# Fitting a minibinder to a methyltransferase surface

How does a small helical protein cover a surface that is both greasy and charged? This site, on a class I SAM-dependent methyltransferase from a Planctomycetota bacterium, presents strands bearing leucine, valine and alanine, with glutamates and arginines close by. Shielding nonpolar groups from water is favorable, but burying a charge is costly unless it finds a partner.

The target sequence: MAEGDRERWNAKHEAAWNRSPEPPDDFVLRSLARFPDPHGASALDLACGAGRHALDLARRGYLVEAWDVSPVALELLRKRATAKGLLLATRELDLATGAPLDFRRKPFQLVIAVDFLERALFADFQKLVAPGGHLVFATFTVDRPGDQPSERYCLARGELAAGLPGFETLATREADGRAGLFARRSA

The starting 69-residue minibinder: SPYEEFSREFLEEADRKGSVDKARVSAVIEEVYDDPEEENPIALIAILYLIKDGEFKIAKKAYRKLVAQ

Predicted starting complex, target first:
Amino acid sequence: MAEGDRERWNAKHEAAWNRSPEPPDDFVLRSLARFPDPHGASALDLACGAGRHALDLARRGYLVEAWDVSPVALELLRKRATAKGLLLATRELDLATGAPLDFRRKPFQLVIAVDFLERALFADFQKLVAPGGHLVFATFTVDRPGDQPSERYCLARGELAAGLPGFETLATREADGRAGLFARRSA
Amino acid sequence: SPYEEFSREFLEEADRKGSVDKARVSAVIEEVYDDPEEENPIALIAILYLIKDGEFKIAKKAYRKLVAQ
Repeated sequence: MAEGDRERWNAKHEAAWNRSPEPPDDFVLRSLARFPDPHGASALDLACGAGRHALDLARRGYLVEAWDVSPVALELLRKRATAKGLLLATRELDLATGAPLDFRRKPFQLVIAVDFLERALFADFQKLVAPGGHLVFATFTVDRPGDQPSERYCLARGELAAGLPGFETLATREADGRAGLFARRSA
Repeated sequence: SPYEEFSREFLEEADRKGSVDKARVSAVIEEVYDDPEEENPIALIAILYLIKDGEFKIAKKAYRKLVAQ
């Protein structure tokens, strides 16, 4: 990439960062209300993108790690965190390989996965969430308004109703073209 | 933690030279990610990224808080 193209690209990202970021997902906020004091619990924002959840979790007092495939998104997230006086760790990982994750990270007490669907990772949720820890997973269903994201990236109707293997379902919701699962990892 | 020692060394390098060896910082970041024995990986990785990104004053403040517990 030519130096001038990198500078223009960086300026574009800074302008995007200065726009009002999206608020945290509503199902995530409802689920987090069950934990008013994180006590420094470890949390993962999986496929974090611009990091709306990572920033919110860090503000709440979680020890936050944020994973995404885009080094650009992660750099922007780190700049946003620094500007707000928040500490968080980032990791560049391709989460859409179709293969199980190859990592040696200690499990997290809370994992957030929003607007990202890779069914091959369902087995990895058990590895990512510590025993007794929690998962909040929410994304689009085939009933989403319009035609984005493509159906291949959407949950089927009712797909989360039975929960996920290795997790005790604490709450589900399906409405308005979205579904969410709040669950605790079995011991 | 050896990673606290590496972080201190990087901050001393920054004081002396005004910069750090970013490739070496990146290698240490990967070591922290791969070490299941590290008790505070999130804080350490955050500090190392501040160092890599040239935010030395903020990194020093975070480092002092980490080691003081």

Every effect on binding reported here, like every structure, comes from computation rather than experiment. Each mutant is made from the incumbent, the best design so far, and compared with it.

1. The first mutant combines I42L and I45Y. Per the model, binding moves sharply downward. Both positions lie in the binder's helix 3, where Ile42 rests against target Leu63 and Val64, and Ile45 against target Ala89. The mutant cannot be placed reliably on the target, and the pair alone does not reveal which substitution is responsible.

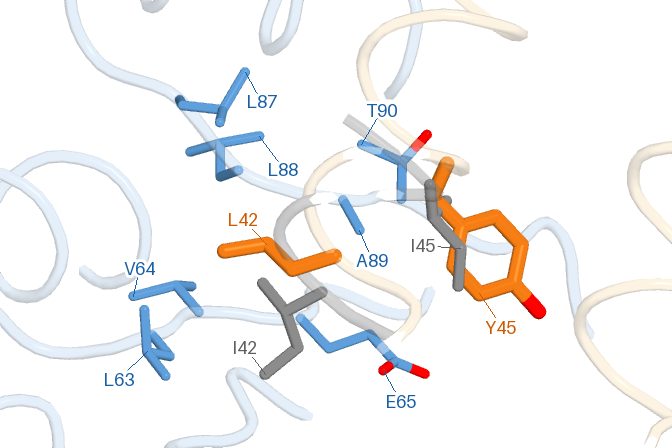
I42L and I45Y near target Leu63, Val64 and Ala89, with old side chains in gray, new ones in orange and target residues in blue. The close-ups each come from a single predicted structure, whose polar contacts are dashed; the text counts only contacts that most of the models share.

2. The predicted verdict on A62I is a major setback. Ala62, in the binder's helix 4, touches target Leu87. Isoleucine leaves no trustworthy bound arrangement to inspect, but a reasonable inference is that a branched side chain is too large for a spot that accommodates a methyl group.

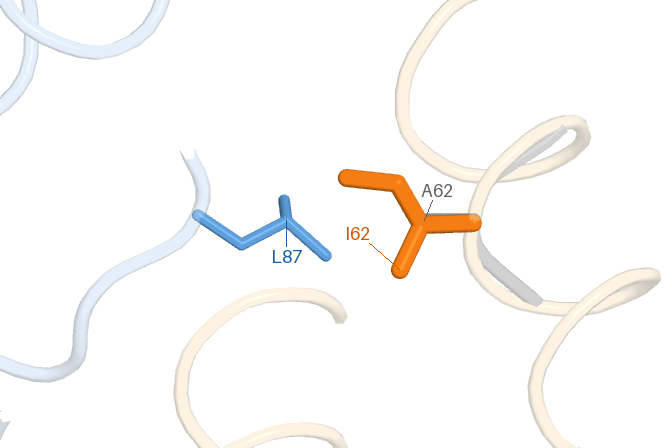
A62I, overlaid on the earlier design's pose, beside target Leu87.

3. The predicted effect of A46K is much weaker binding. Ala46 in helix 3 sits against target Leu87 and Leu88, and with lysine the binder's placement becomes uncertain. A long, charged side chain is probably a poor match for this close, nonpolar contact.

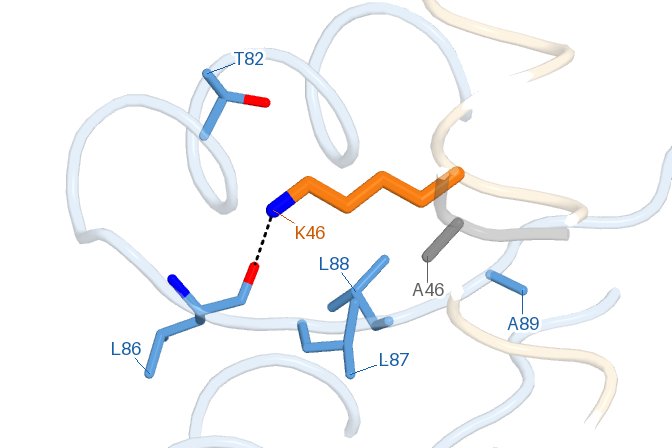
A46K with target Thr82 and Leu86 through Ala89.

4. With I42L alone, the modelled interface is less stable. Leucine keeps the contacts with target Leu63 and Val64 and even reaches Leu87. Since the two side chains are isomers, the loss suggests that shape matters here. The milder decline also implies that I45Y added to the damage in the first mutant.

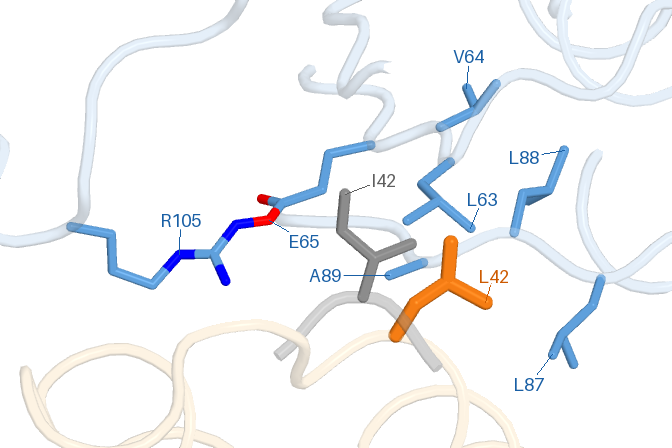
I42L among target residues including Leu63, Val64 and Leu87.

5. The substitution I45R is expected to strengthen binding. The binder trades a nonpolar contact with target Ala89 for a salt bridge to target Glu65. That pairing may outweigh the repulsion from target Arg105, which lies close to the new positive charge. This mutant becomes the incumbent.

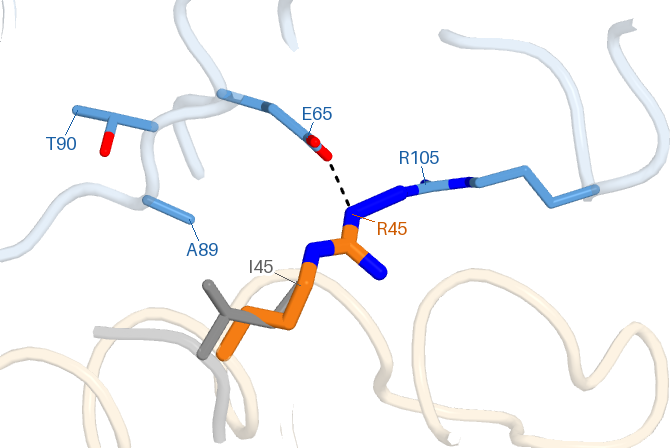
I45R with target Glu65, Ala89, Thr90 and Arg105.

6. Introduced into this incumbent, D53S is predicted to impair binding. Asp53 in helix 3 forms a salt bridge with Arg78 on a target helix. Serine, shorter and uncharged, finds no lasting partner, so the missing charge pair is the simplest explanation.

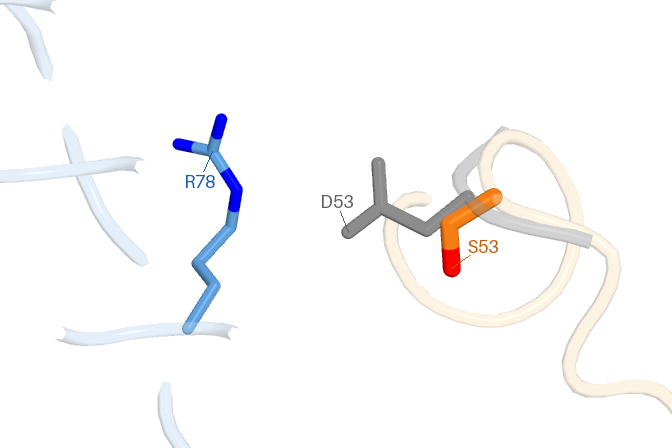
D53S and target Arg78.

7. After Y33H and E39D together, computed binding falls far below the incumbent's. Tyr33 in helix 2 hydrogen-bonds to the backbone of target Thr90 and leans on Arg91, while the binder's loop residue Glu39 only grazes target Lys106. The mutant has no dependable docked structure. Tyr33 has more to lose, but the two effects cannot be separated.

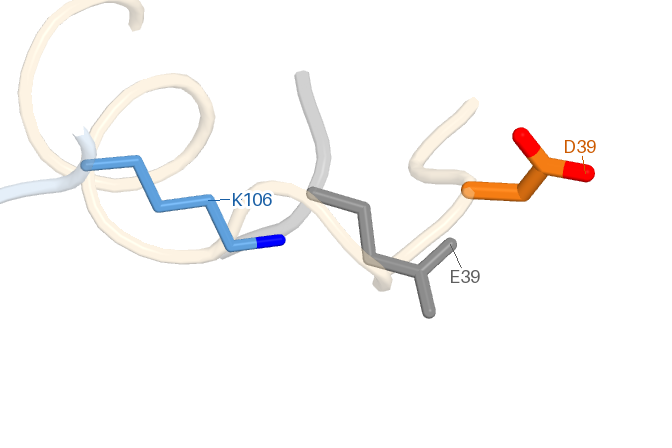
E39D, overlaid on the earlier design's pose, near target Lys106.

8. For I42V, the prediction is a large setback. In the incumbent, Ile42 nestles among the target's Ser42, Leu63, Val64, Glu65 and Phe108. Valine retains isoleucine's branching but is a carbon shorter, and it loses touch with target Ser42 and Phe108. It apparently underfills the space.

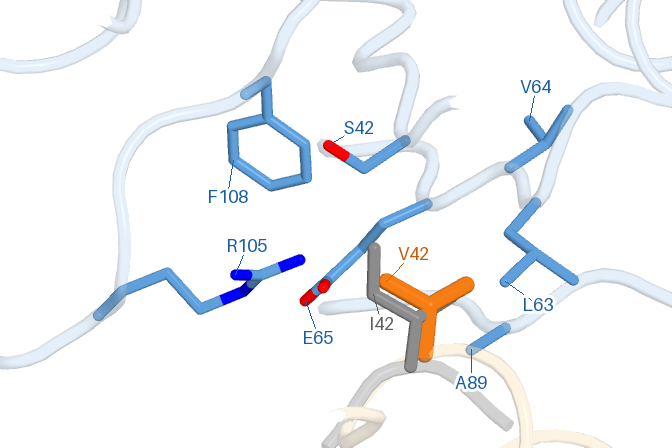
I42V with target Ser42, Leu63, Val64, Glu65 and Phe108.

9. The predicted effect of I58M is stronger binding. Ile58 in helix 4 scarcely reaches target Thr82, whereas methionine lies across Thr82 and the loop residues Gly85 and Leu86. Its longer, flexible chain seems suited to spanning that gap. Elsewhere, binder Asp34 gains a salt bridge to target Arg104, which may also help. The new incumbent carries I45R and I58M.

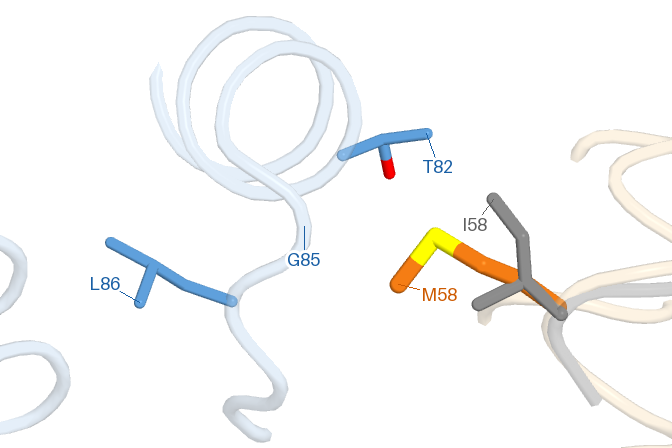
I58M beside target Thr82, Gly85 and Leu86.

10. After Y49Q, the modelled interface is about as stable as before. Glutamine at this helix 3 position lies against target Arg78, as tyrosine does, suggesting that the aromatic ring is dispensable. The salt bridge from binder Arg45 to target Glu65 also disappears, with no evident net cost. The incumbent keeps Tyr49.

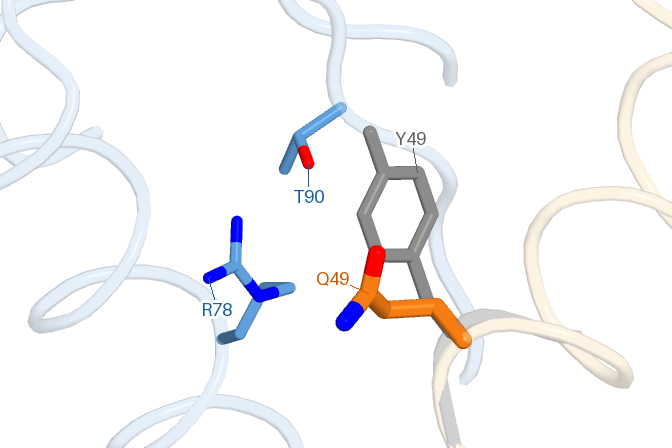
Y49Q with target Arg78 and Thr90.

11. With I42S, binding is predicted to be far weaker. The new serine still touches target Leu63 and hydrogen-bonds to Glu65 and Arg105, but gives up isoleucine's contacts with Val64 and Phe108. Binder Glu39 also gains a backbone hydrogen bond to target Lys106. These polar bonds, which must compete with water, apparently cannot replace good nonpolar packing.

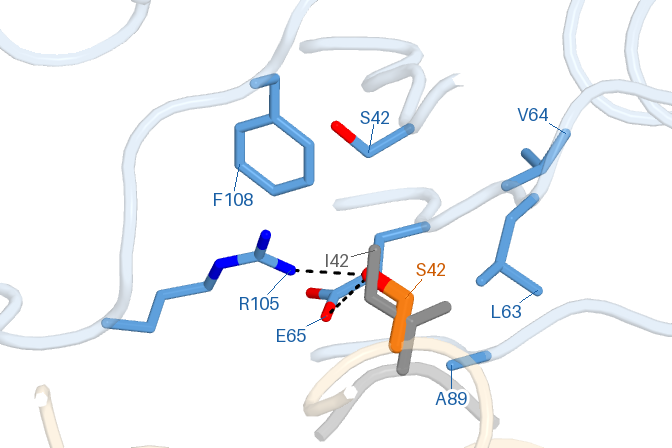
I42S with target Leu63, Val64, Glu65, Arg105 and Phe108.

12. Introduced together into helix 3, A46T and L50F severely impair predicted binding. Position 46 shifts from target Leu88 and Ala89 to Leu87 and Leu88. Phe50 presses on target Leu87, where Leu50 only brushes it and Thr82. Binder Lys61 gains a hydrogen bond to the backbone of target Gly85, while binder Tyr33 loses contact with target Trp67. The added bulk may reseat the binder, though neither substitution can be blamed alone.

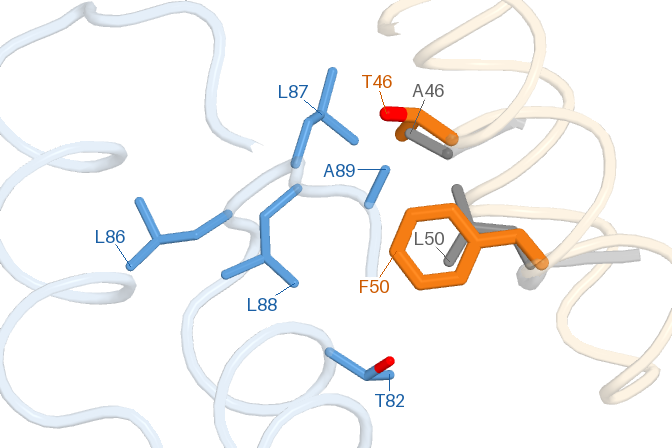
A46T and L50F with target Thr82 and Leu86 through Ala89.

13. With the loop substitutions N40Q and E55D, modelled binding drops steeply. Binder Asn40 has no persistent target contact, and Glu55 rests on target Thr82. Each substitution preserves the functional group and alters the length by one carbon, yet no convincing complex emerges. The contacts do not establish why.

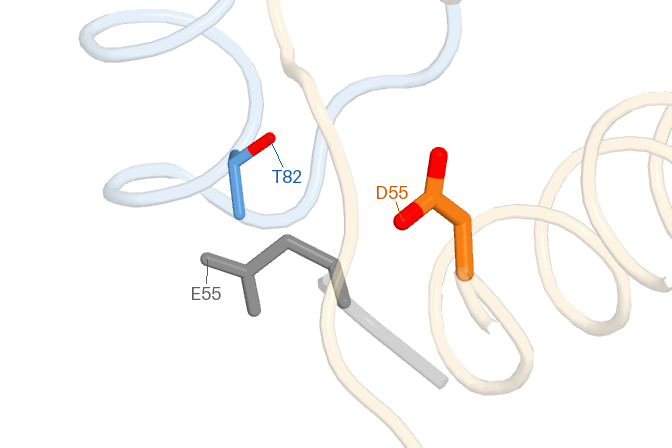
E55D, overlaid on the earlier design's pose, next to target Thr82.

14. The computed result for I47D is a severe setback. Ile47 in helix 3 makes no sustained contact with the target, yet with aspartate the binding geometry is uncertain. One possibility is that isoleucine supports the binder's own fold, which a charge there would disturb.

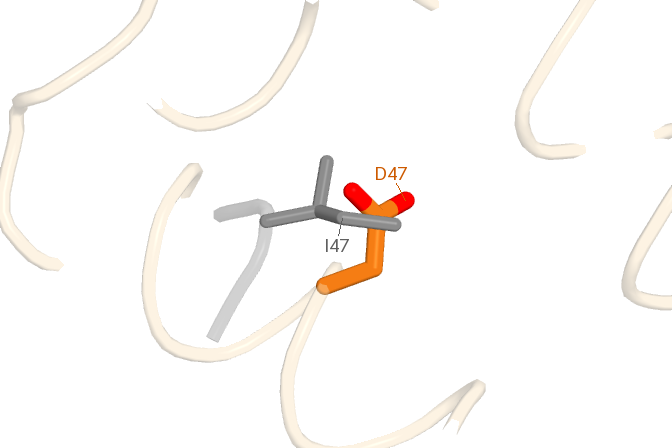
I47D, with no target residue close enough to be drawn.

15. For E37D with R45I, the predicted effect is much stronger binding. Binder loop position 37 has no regular target contact before or after. Position 45 returns to isoleucine and to target Ala89, giving up the salt bridge to Glu65 and a hydrogen bond to the Thr90 backbone. Binder Tyr33 now bonds to that backbone, while losing its hydrogen bond to target Arg91 and its packing against Trp67 and Arg105. Binder Asp34 gains a salt bridge to target Arg91. This rearrangement may underlie the gain, but neither substitution earns sole credit, especially as arginine was favored over isoleucine in mutant 5. Both are carried forward.

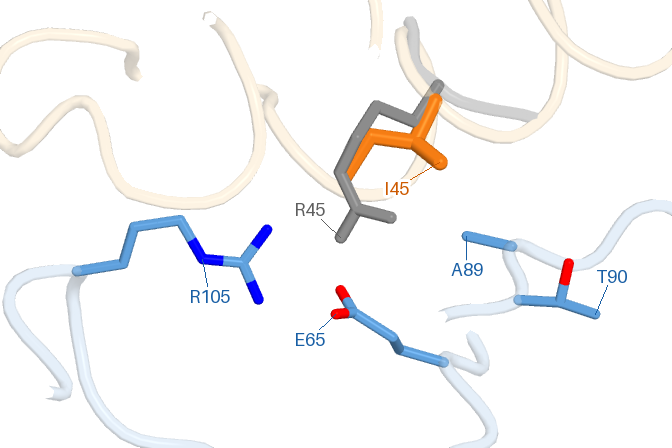
R45I with target Glu65, Ala89, Thr90 and Arg105.

16. After D34N, the predicted interface is far less stable. The binder's loop residue Asp34 pairs with target Arg91, while asparagine only skims Arg91 and Arg104. Binder Tyr33 also loses a backbone hydrogen bond to target Arg105, and binder Ile42 loses contact with target Glu65. Asparagine is nearly the same size as aspartate, so charge is probably what counts. The incumbent stands.

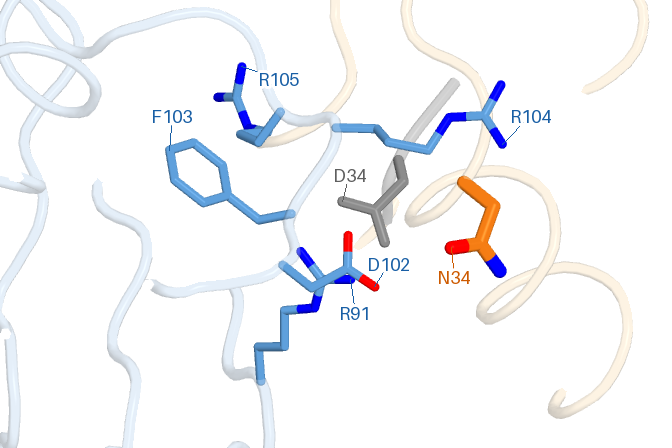
D34N with target Arg91 and Asp102 through Arg105.

The best design overall is mutant 15: SPYEEFSREFLEEADRKGSVDKARVSAVIEEVYDDPDEENPIALIAILYLIKDGEFKMAKKAYRKLVAQ

It differs from the start only by E37D and I58M. Its predicted binding is far better, and its interface is modelled with confidence.

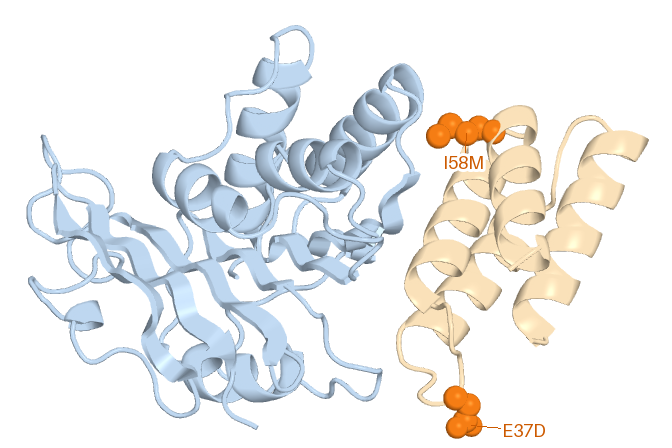
The final complex, with the target in pale blue, the binder in pale orange and the side chains changed by E37D and I58M as orange spheres.

For this target, the predictions favor a closely fitted nonpolar center. Binder position 42 prefers isoleucine, against target Leu63, Val64 and Phe108, over leucine, valine or serine. Alanines at 46 and 62 suit the target strand around Leu87, and methionine at 58 extends the contact across target Thr82, Gly85 and Leu86. Position 45 can use isoleucine on target Ala89 or arginine on Glu65, with the preference apparently depending on the rest of the binder.

Around that center, the predictions favor aspartates at binder positions 34 and 53, paired with target Arg91 and Arg78. The best design also keeps Tyr33 bonded to the target's backbone, while position 49 tolerates either tyrosine or glutamine. The changes to avoid are neutralizing those aspartates, enlarging the small residues that face target Leu87, and putting an acid in place of binder Ile47.